Target: antitoxin Xre-like helix-turn-helix domain-containing protein from Alteromonadaceae.

Target sequence: MTRHDRTVEQPEQFDTAQVAKTSLKVFFNICDKWGLNTDEALRLMGEPSRDTFTKWKQGGATKLTQDQLARVSITLGVYKALRLLFPTTEQAHGWINKPSTHFGGKPAREYFCIGNLTNMLDLRKYLDSVIHSN

Starting nanobody (numbered sequentially, not by an antibody scheme): DVQLVESGGGLVQPGGSLRLSCAASESISNIMYMAWYRQGPGEQRELVAVIISTGTADYADSVKGRFTISRDNAKNMVYLLMSNLRPEDTAVYYCNRLDGSPWGQGTQVTVSS

Backbone model:
Amino acid sequence: MTRHDRTVEQPEQFDTAQVAKTSLKVFFNICDKWGLNTDEALRLMGEPSRDTFTKWKQGGATKLTQDQLARVSITLGVYKALRLLFPTTEQAHGWINKPSTHFGGKPAREYFCIGNLTNMLDLRKYLDSVIHSN
Amino acid sequence: DVQLVESGGGLVQPGGSLRLSCAASESISNIMYMAWYRQGPGEQRELVAVIISTGTADYADSVKGRFTISRDNAKNMVYLLMSNLRPEDTAVYYCNRLDGSPWGQGTQVTVSS
């Protein structure tokens, strides 16, 4: 089989459930690294039912909405931006919990985990601007 | 900011095929999501296809079985192979990272008899 060095269209390569499961694995890993509680994680994902969220944590996801996929992507973008800005893993993982002048002396975690898309995008854009200023 | 430039659109008859290309200004190897969107006349932009870093893809119901997204990390390219095109597929098509990144100019696809 000589397909490993070319991109080929194949029907069996699309899998809504696998996209959902992979996305949630990434999201929950980030939540763990930032120390987010269940309520914060629910808000970041647009407040699905607790039954749905429990199923997600057990690996039972079958589909994410476009909004939910975007929320995972933005969360990952914030995570990666912090990994670029800080020299150690501890500093990168801890920054969201530290008081921030930009957010009025409150941790960015509080602002981000309100969970409306505007706040999430604002944090992502803020970190982008910090990266490009350095 | 990764800059993304779409190309490959054009005028095609119903039932025809097109391959759209998306060229990235930086490496896409570490970008988890690459996606194609489209915006028809008077419509909101909608997600058409997404491919994750493992190569697994998902599609809007309206294009499943007709469209295929792919990525070539070595060339920093994302593609959308469109087959069995219908007038309803007429739109400007955009490539994006699913993370709030700025939109490019897009590429126009027109399906008309």

All structures and binding effects described here are computed, not measured.

## Variant 1: Y33S + L98W

In the starting design, the first baseline, binder Y33 in CDR1 hydrogen-bonds to target S23 and rests against V72 and S73. Binder L98 in CDR3 contacts target L69 and has a backbone hydrogen bond with S73. The predicted effect of Y33S + L98W is strongly negative. No reliable binding pose emerges, and either losing the tyrosine ring or adding tryptophan's bulk could be responsible.

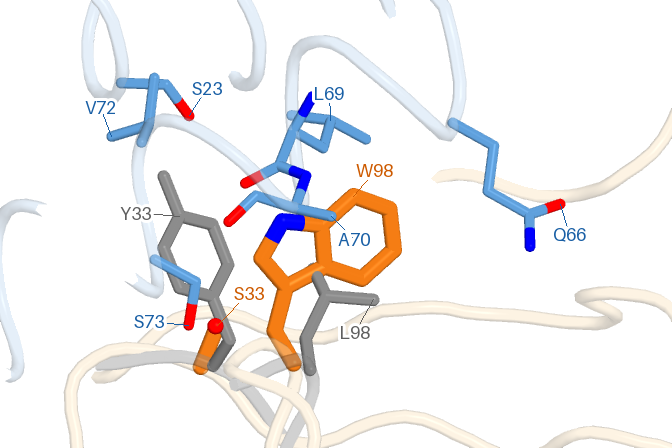
Y33S + L98W overlaid on the baseline pose near target S23, L69, V72 and S73, with old side chains gray, new ones orange and target residues blue. The close-ups each come from a single predicted structure, whose polar contacts are dashed; the text goes by what most predictions agree on, which may be fewer bonds.

## Variant 2: T56H + D58A + L98I

In CDR2, binder T56 touches target D15, Q18 and V19, while binder D58 hydrogen-bonds to target T16 and touches V19. Binder L98 meets target L69 and S73. T56H + D58A + L98I is predicted to boost binding greatly, and the variant becomes the baseline.

H56 lies against target D15 and Q18, A58 keeps the packing with T16 and V19, and I98 adds target A70. Removing a negative charge near target D15 may help, as may the extra nonpolar contact, but no single mutation can be credited.

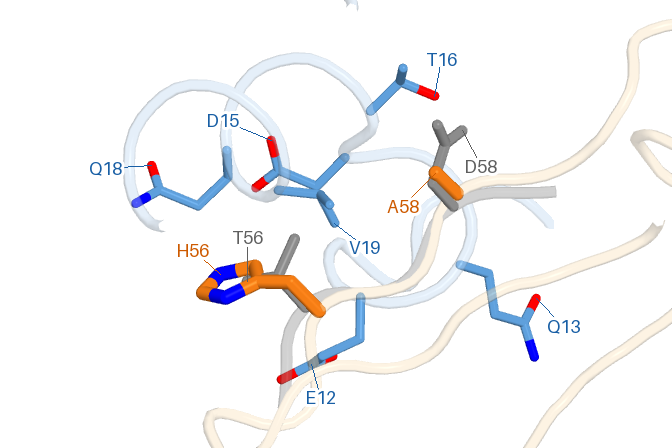
T56H + D58A beside target D15, T16, Q18 and V19.

## Variant 3: N30G + Y33P + I98L

Binder N30 has a backbone hydrogen bond with target K80, Y33 engages target S23, V72 and S73, and I98 contacts target L69, A70 and S73. With N30G + Y33P + I98L, the modelled interaction gets much weaker. The binder cannot be placed with confidence. Proline removes the tyrosine's ring and hydroxyl and, together with a flexible glycine, may distort CDR1.

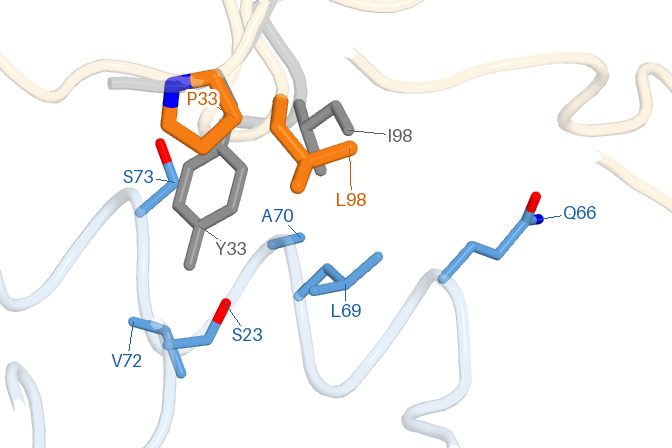
Y33P + I98L overlaid on the baseline pose, with target S23, L69, A70, V72 and S73.

## Variant 4: G55S + Y59F

G55S + Y59F alters two CDR2 residues: G55, which grazes target E12, and Y59, which rests on target Q13. The pair is predicted to diminish binding sharply.

S55 has no stable partner, and F59 only brushes target F14. The binder shifts, losing contacts with target T22 and D15 and the backbone hydrogen bond between its framework residue L47 and target Q66. The loop may need a conformation that glycine adopts more easily, though the lost tyrosine hydroxyl could also matter.

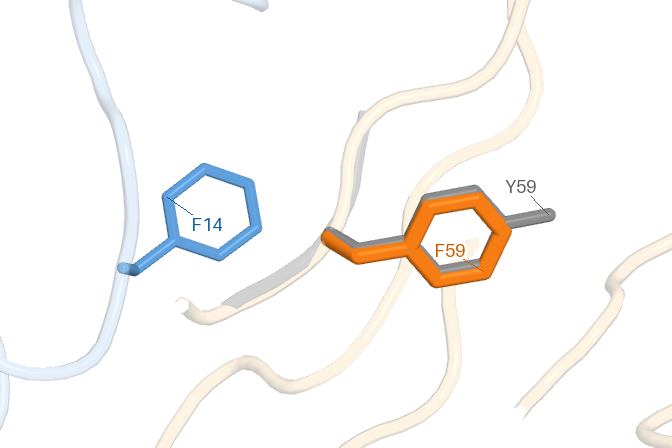
Y59F near target F14, with the baseline binder overlaid on the variant's pose.

## Variant 5: Y33I + I52H + G100W

Binder Y33 meets target S23, V72 and S73, I52 covers target V19 and T22, and G100 just reaches target L121. Y33I + I52H + G100W has a large negative predicted effect.

In a shifted pose, I33 touches target L69, H52 hydrogen-bonds to target T22 and S23, and W100 spreads over target A70, L117 and L121. Backbone hydrogen bonds to target K80 and Q66 disappear. The new contacts apparently cannot compensate for disturbing the original fit.

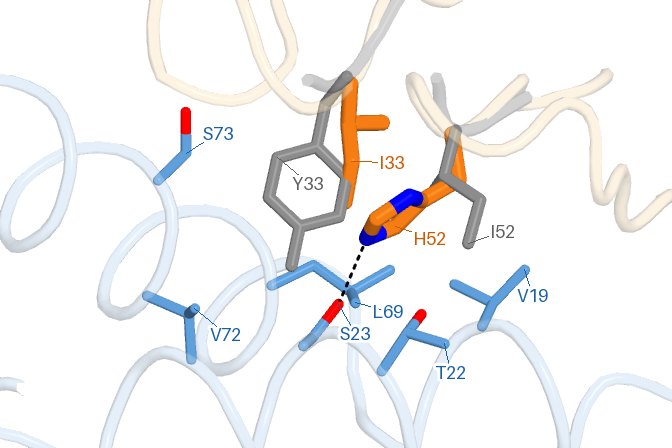
Y33I + I52H among target V19, T22, S23, L69, V72 and S73.

## Variant 6: M32Y + Y59N

Binder M32 sits against target T22, V26 and L76, and Y59 against target Q13. M32Y + Y59N leaves predicted binding essentially unchanged, so the baseline stays.

Y32 retains only target L76, and N59 contacts target F14. Binder A57 also gains contact with F14, while I52 loses target V19. Both positions seem to tolerate substitution, although opposing effects could be cancelling.

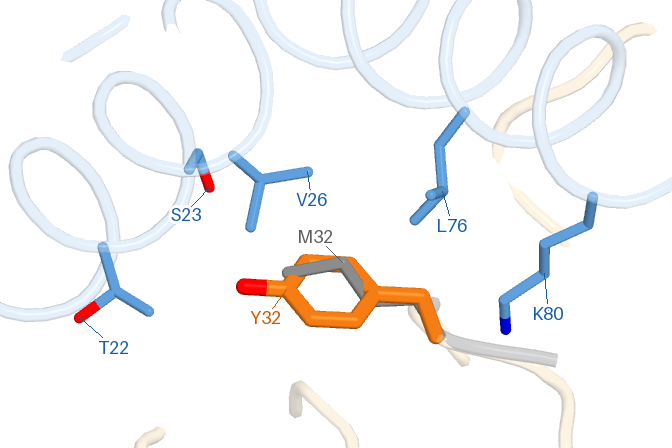
M32Y with target T22, S23, V26, L76 and K80.

## Variant 7: I98E

The single mutation I98E puts an acid where binder I98 contacts target L69 and A70 and has a backbone hydrogen bond with S73. The modelled interaction becomes far weaker.

E98 keeps the hydrogen bond but loses both nonpolar contacts, and the pose shifts. This patch probably needs a hydrophobic side chain, because a carboxylate is costly to withdraw from water without a compensating partner.

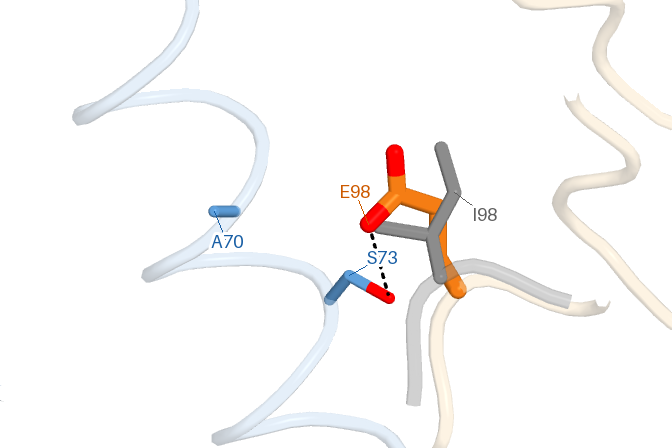
I98E near target A70 and S73, with the baseline binder overlaid on the variant's pose.

## Variant 8: A58T + Y59H

Binder A58 touches target T16 and V19, and its neighbour Y59 touches target Q13. The predicted effect of A58T + Y59H is positive, and both mutations enter the baseline.

T58 hydrogen-bonds to target T16, as the original aspartate does, but without a charge. H59 forms side-chain and backbone hydrogen bonds with target E12, and binder A57 gains a backbone hydrogen bond with target D15. Hydrogen-bond donors plausibly suit this acidic stretch, though the two contributions cannot be separated.

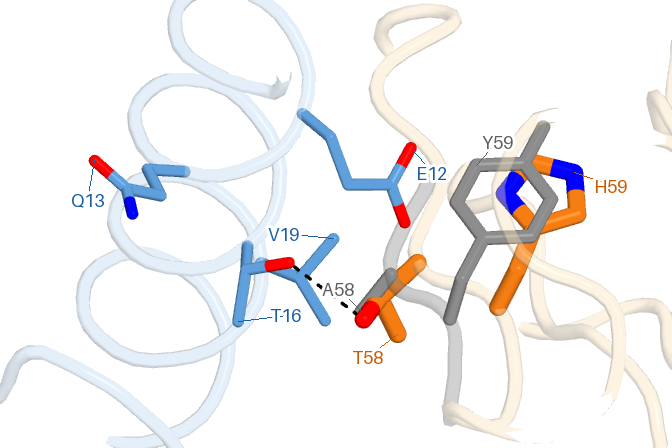
A58T + Y59H beside target E12, Q13, T16 and V19.

## Variant 9: V50M + G100L

V50M + G100L enlarges two binder residues that make only glancing contact, V50 with target L69 and G100 with target L121 and K125. It is predicted to diminish binding substantially.

M50 reaches target V19 and L100 settles against target L121, but hydrogen bonds to target T16, Q66 and S73 are lost elsewhere. The added bulk may push the surfaces out of alignment.

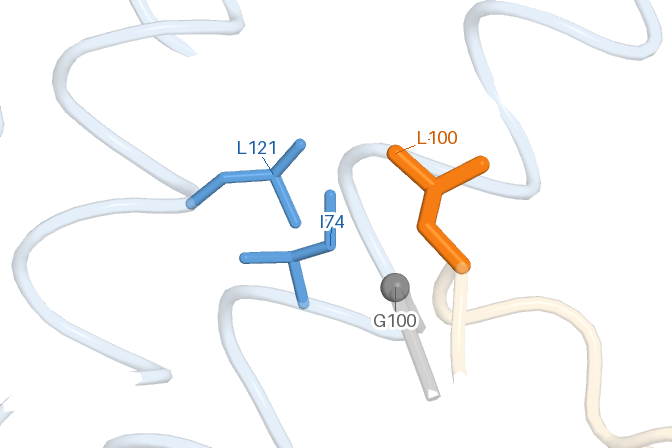
G100L near target I74 and L121.

## Variant 10: H56R + I98L

Binder H56 lies against target D15 and Q18, and I98 now rests on target L69 and S73. The modelled interaction gets weaker with H56R + I98L.

R56 keeps both partners and adds a salt bridge to target D15, while L98 still meets L69 and S73. However, binder A57 and R97 lose their backbone hydrogen bonds to target D15 and S73, respectively. These losses may outweigh the new charge pair, and either mutation could cause them.

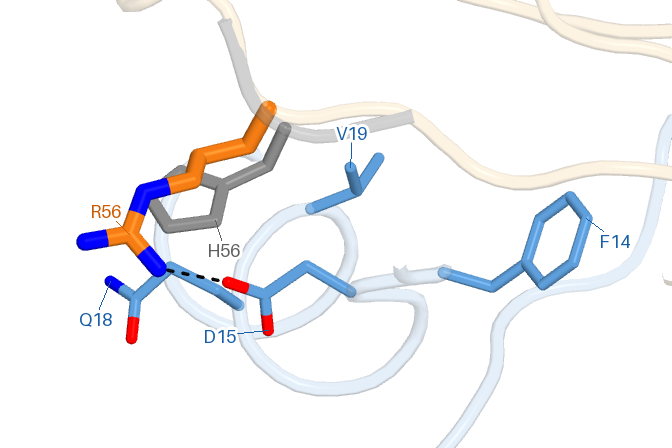
H56R with target F14, D15, Q18 and V19.

## Variant 11: G55D

G55D adds an acidic side chain at a CDR2 glycine that lightly touches target D15. The predicted effect is strongly negative.

D55 finds no lasting contact, and binder L47 and R97 lose backbone hydrogen bonds to target Q66 and S73. Repulsion from target D15 is possible, but a need for glycine's backbone freedom would also account for variant 4, which carries uncharged serine here.

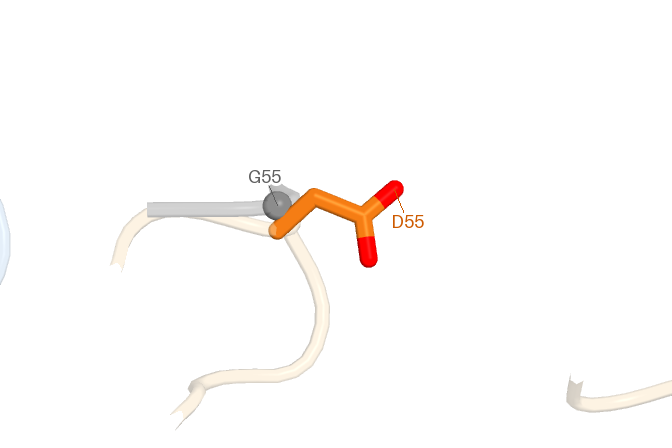
G55D, with no target residue near enough to be drawn.

## Variant 12: Y33R + D99G + G100D

Binder Y33 engages target S23, V72 and S73, D99 touches target S73 and forms a salt bridge with R124, and G100 skims target L121 and K125. Y33R + D99G + G100D makes the modelled interaction much weaker.

No dependable pose is found. Burying arginine at the tyrosine site and removing the aspartate of the salt bridge are both plausible causes.

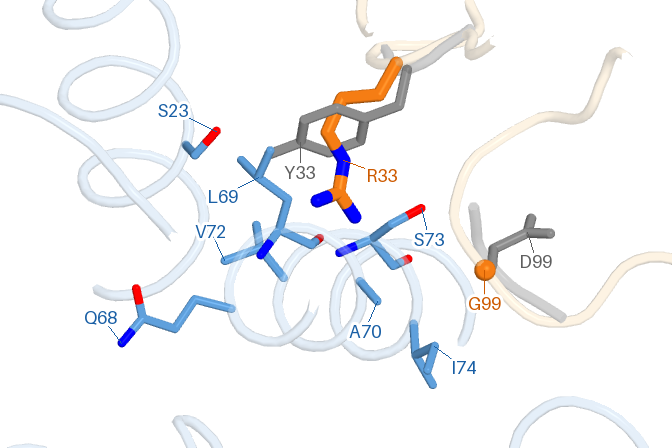
Y33R + D99G overlaid on the baseline pose, with target S23, L69, V72, S73 and I74.

## Variant 13: H56T + H59Y + I98L

H56T + H59Y + I98L restores the starting residues where binder H56 touches target D15 and Q18, H59 hydrogen-bonds to target E12, and I98 contacts target L69 and S73. The reversion is predicted to diminish binding greatly.

T56 trades target D15 for V19, Y59 only grazes target E12 and F14, and L98 keeps just L69. Backbone hydrogen bonds to target D15 and Q66 also vanish. A looser hold on the acidic stretch probably contributes.

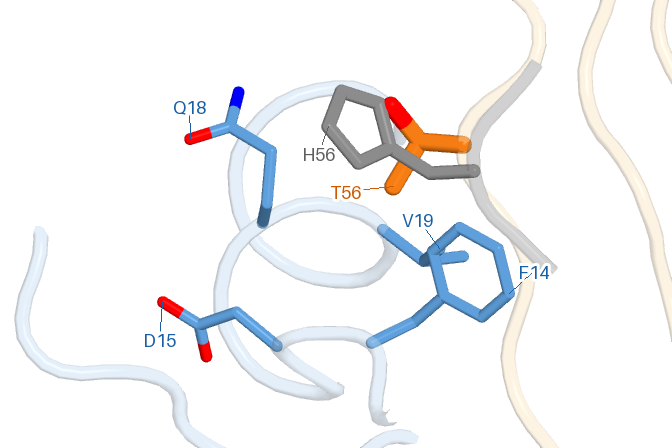
H56T with target F14, D15, Q18 and V19.

## Variant 14: Y33L + R97T

Binder Y33 hydrogen-bonds to target S23 and lies over V72 and S73, while R97 has a backbone hydrogen bond with target S73. For Y33L + R97T, the predicted effect is large and negative.

The binder's placement is uncertain. Every variant that replaces Y33 fares poorly, suggesting that its ring and hydroxyl matter, although each also carries other mutations.

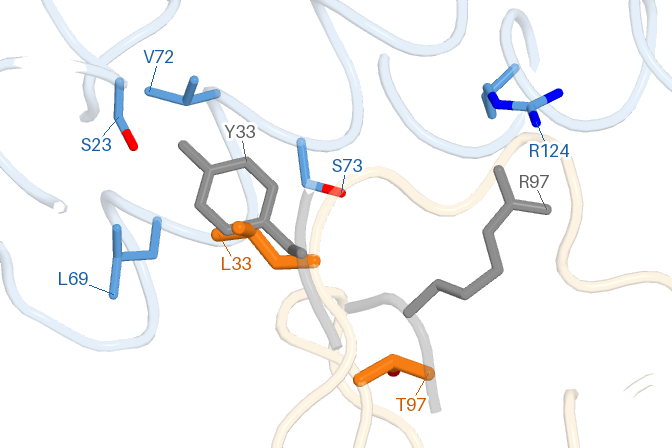
Y33L + R97T near target S23, L69, V72, S73 and R124.

## Variant 15: M32F

M32F introduces an aromatic ring where binder M32 contacts target T22, V26 and L76. The modelled interaction gets stronger, and this variant becomes the baseline.

F32 keeps those partners and adds target S23. Binder Y33 gains target L69, while I98 moves from L69 to A70. The predicted gain belongs to this mutation alone, probably because a rigid ring fills the largely nonpolar patch well. Tyrosine in variant 6 retains only L76, perhaps because its hydroxyl fits poorly, though that design also differs elsewhere.

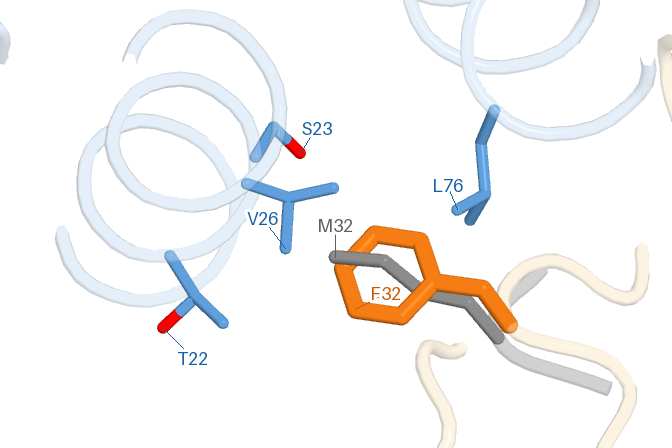
M32F with target T22, S23, V26 and L76.

## Variant 16: R97V + D99L

Binder R97 has a backbone hydrogen bond with target S73 but sits near the like-charged target R124. Binder D99 now only brushes target S73, I74, L121 and R124. The predicted effect of R97V + D99L is about neutral, and the baseline is kept.

V97 preserves the backbone bond, and L99 grazes target A70 and L121. Relief of the charge repulsion may be offset by hydrogen bonds lost at target E12 and D15.

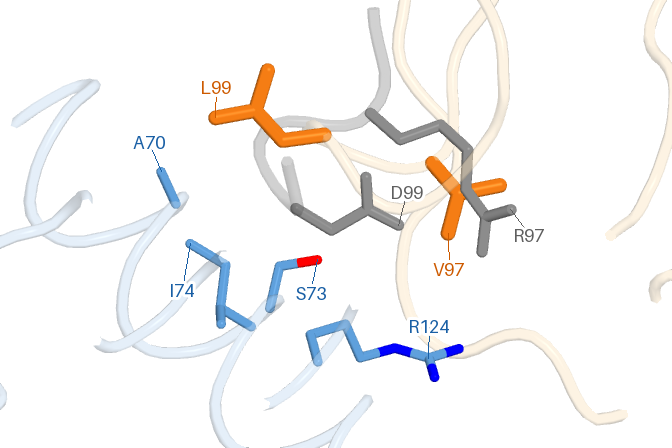
R97V + D99L near target A70, S73, I74 and R124.

## Variant 17: I52Y

I52Y places an aromatic ring where binder I52 covers target V19 and T22. The mutation is predicted to diminish binding severely.

Y52 touches the same residues, but the binder adopts a different pose. The local contacts do not explain the result, though the ring may be too large for the original arrangement.

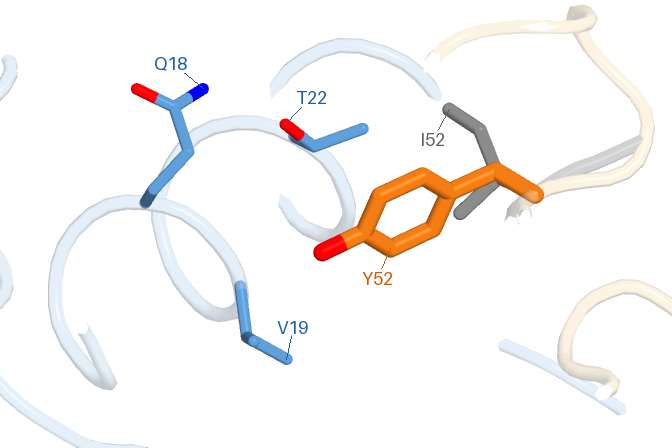
I52Y near target Q18, V19 and T22, with the baseline binder overlaid on the variant's pose.

## Variant 18: H56S + S101G

Binder H56 rests on target D15 and Q18, whereas binder S101 has no consistent target contact. With H56S + S101G, the modelled interaction gets weaker.

S56 keeps only target Q18, and G101 remains without a partner. Binder A57 and H59 lose their hydrogen bonds to target D15 and E12. Serine may be too small to hold CDR2 in place, although added flexibility in CDR3 cannot be excluded.

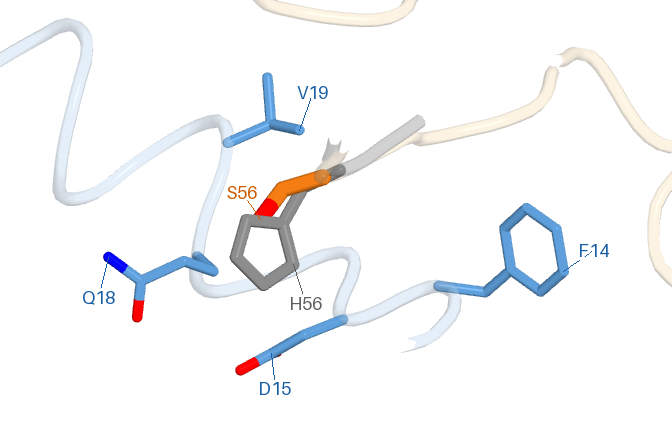
H56S with target F14, D15, Q18 and V19.

## Final design

The best design overall is variant 15, which carries M32F + T56H + D58T + Y59H + L98I relative to the start. Its predicted binding is far stronger than that of the starting nanobody, and its interface is modelled with confidence.

Final sequence: DVQLVESGGGLVQPGGSLRLSCAASESISNIFYMAWYRQGPGEQRELVAVIISTGHATHADSVKGRFTISRDNAKNMVYLLMSNLRPEDTAVYYCNRIDGSPWGQGTQVTVSS

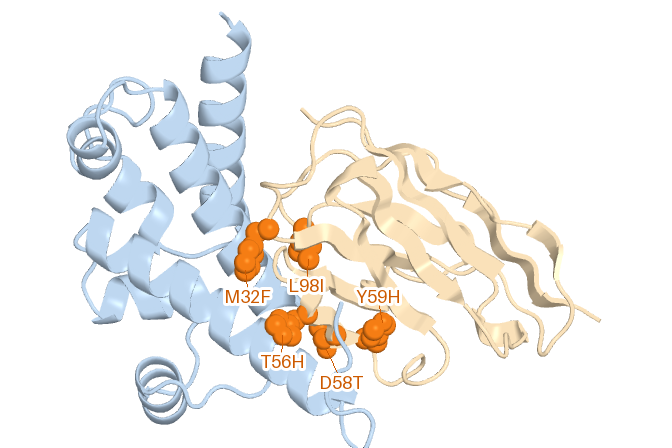
The final complex, with the target pale blue, the binder pale orange and side chains that differ from the start as orange spheres.

## What the target wants from a binder

In CDR1, the predictions favor adjacent aromatic residues: F32 against target T22, S23, V26 and L76, and Y33 hydrogen-bonded to target S23 while covering L69, V72 and S73. They also favor isoleucine at binder position 52, against target V19 and T22, and at 98, beside target A70.

Along the target's acidic stretch from E12 to Q18, the preferred CDR2 side chains are polar without a negative charge. H56 rests on target D15 and Q18, T58 hydrogen-bonds to target T16, and H59 hydrogen-bonds to target E12. Backbone hydrogen bonds complete the interface, linking binder N30, L47 and A57 to target K80, Q66 and D15, respectively, and binder R97 and I98 to target S73.

Single mutations argue against an acid at binder position 55 or 98 and against tyrosine at 52. Combined mutations suggest, less directly, keeping G55 and Y33, and avoiding a small residue at 56 or extra bulk at 50 and 100. Overall, the predictions favor side chains that improve the fit within the existing pose over those that gain contacts by disrupting its hydrogen bonds.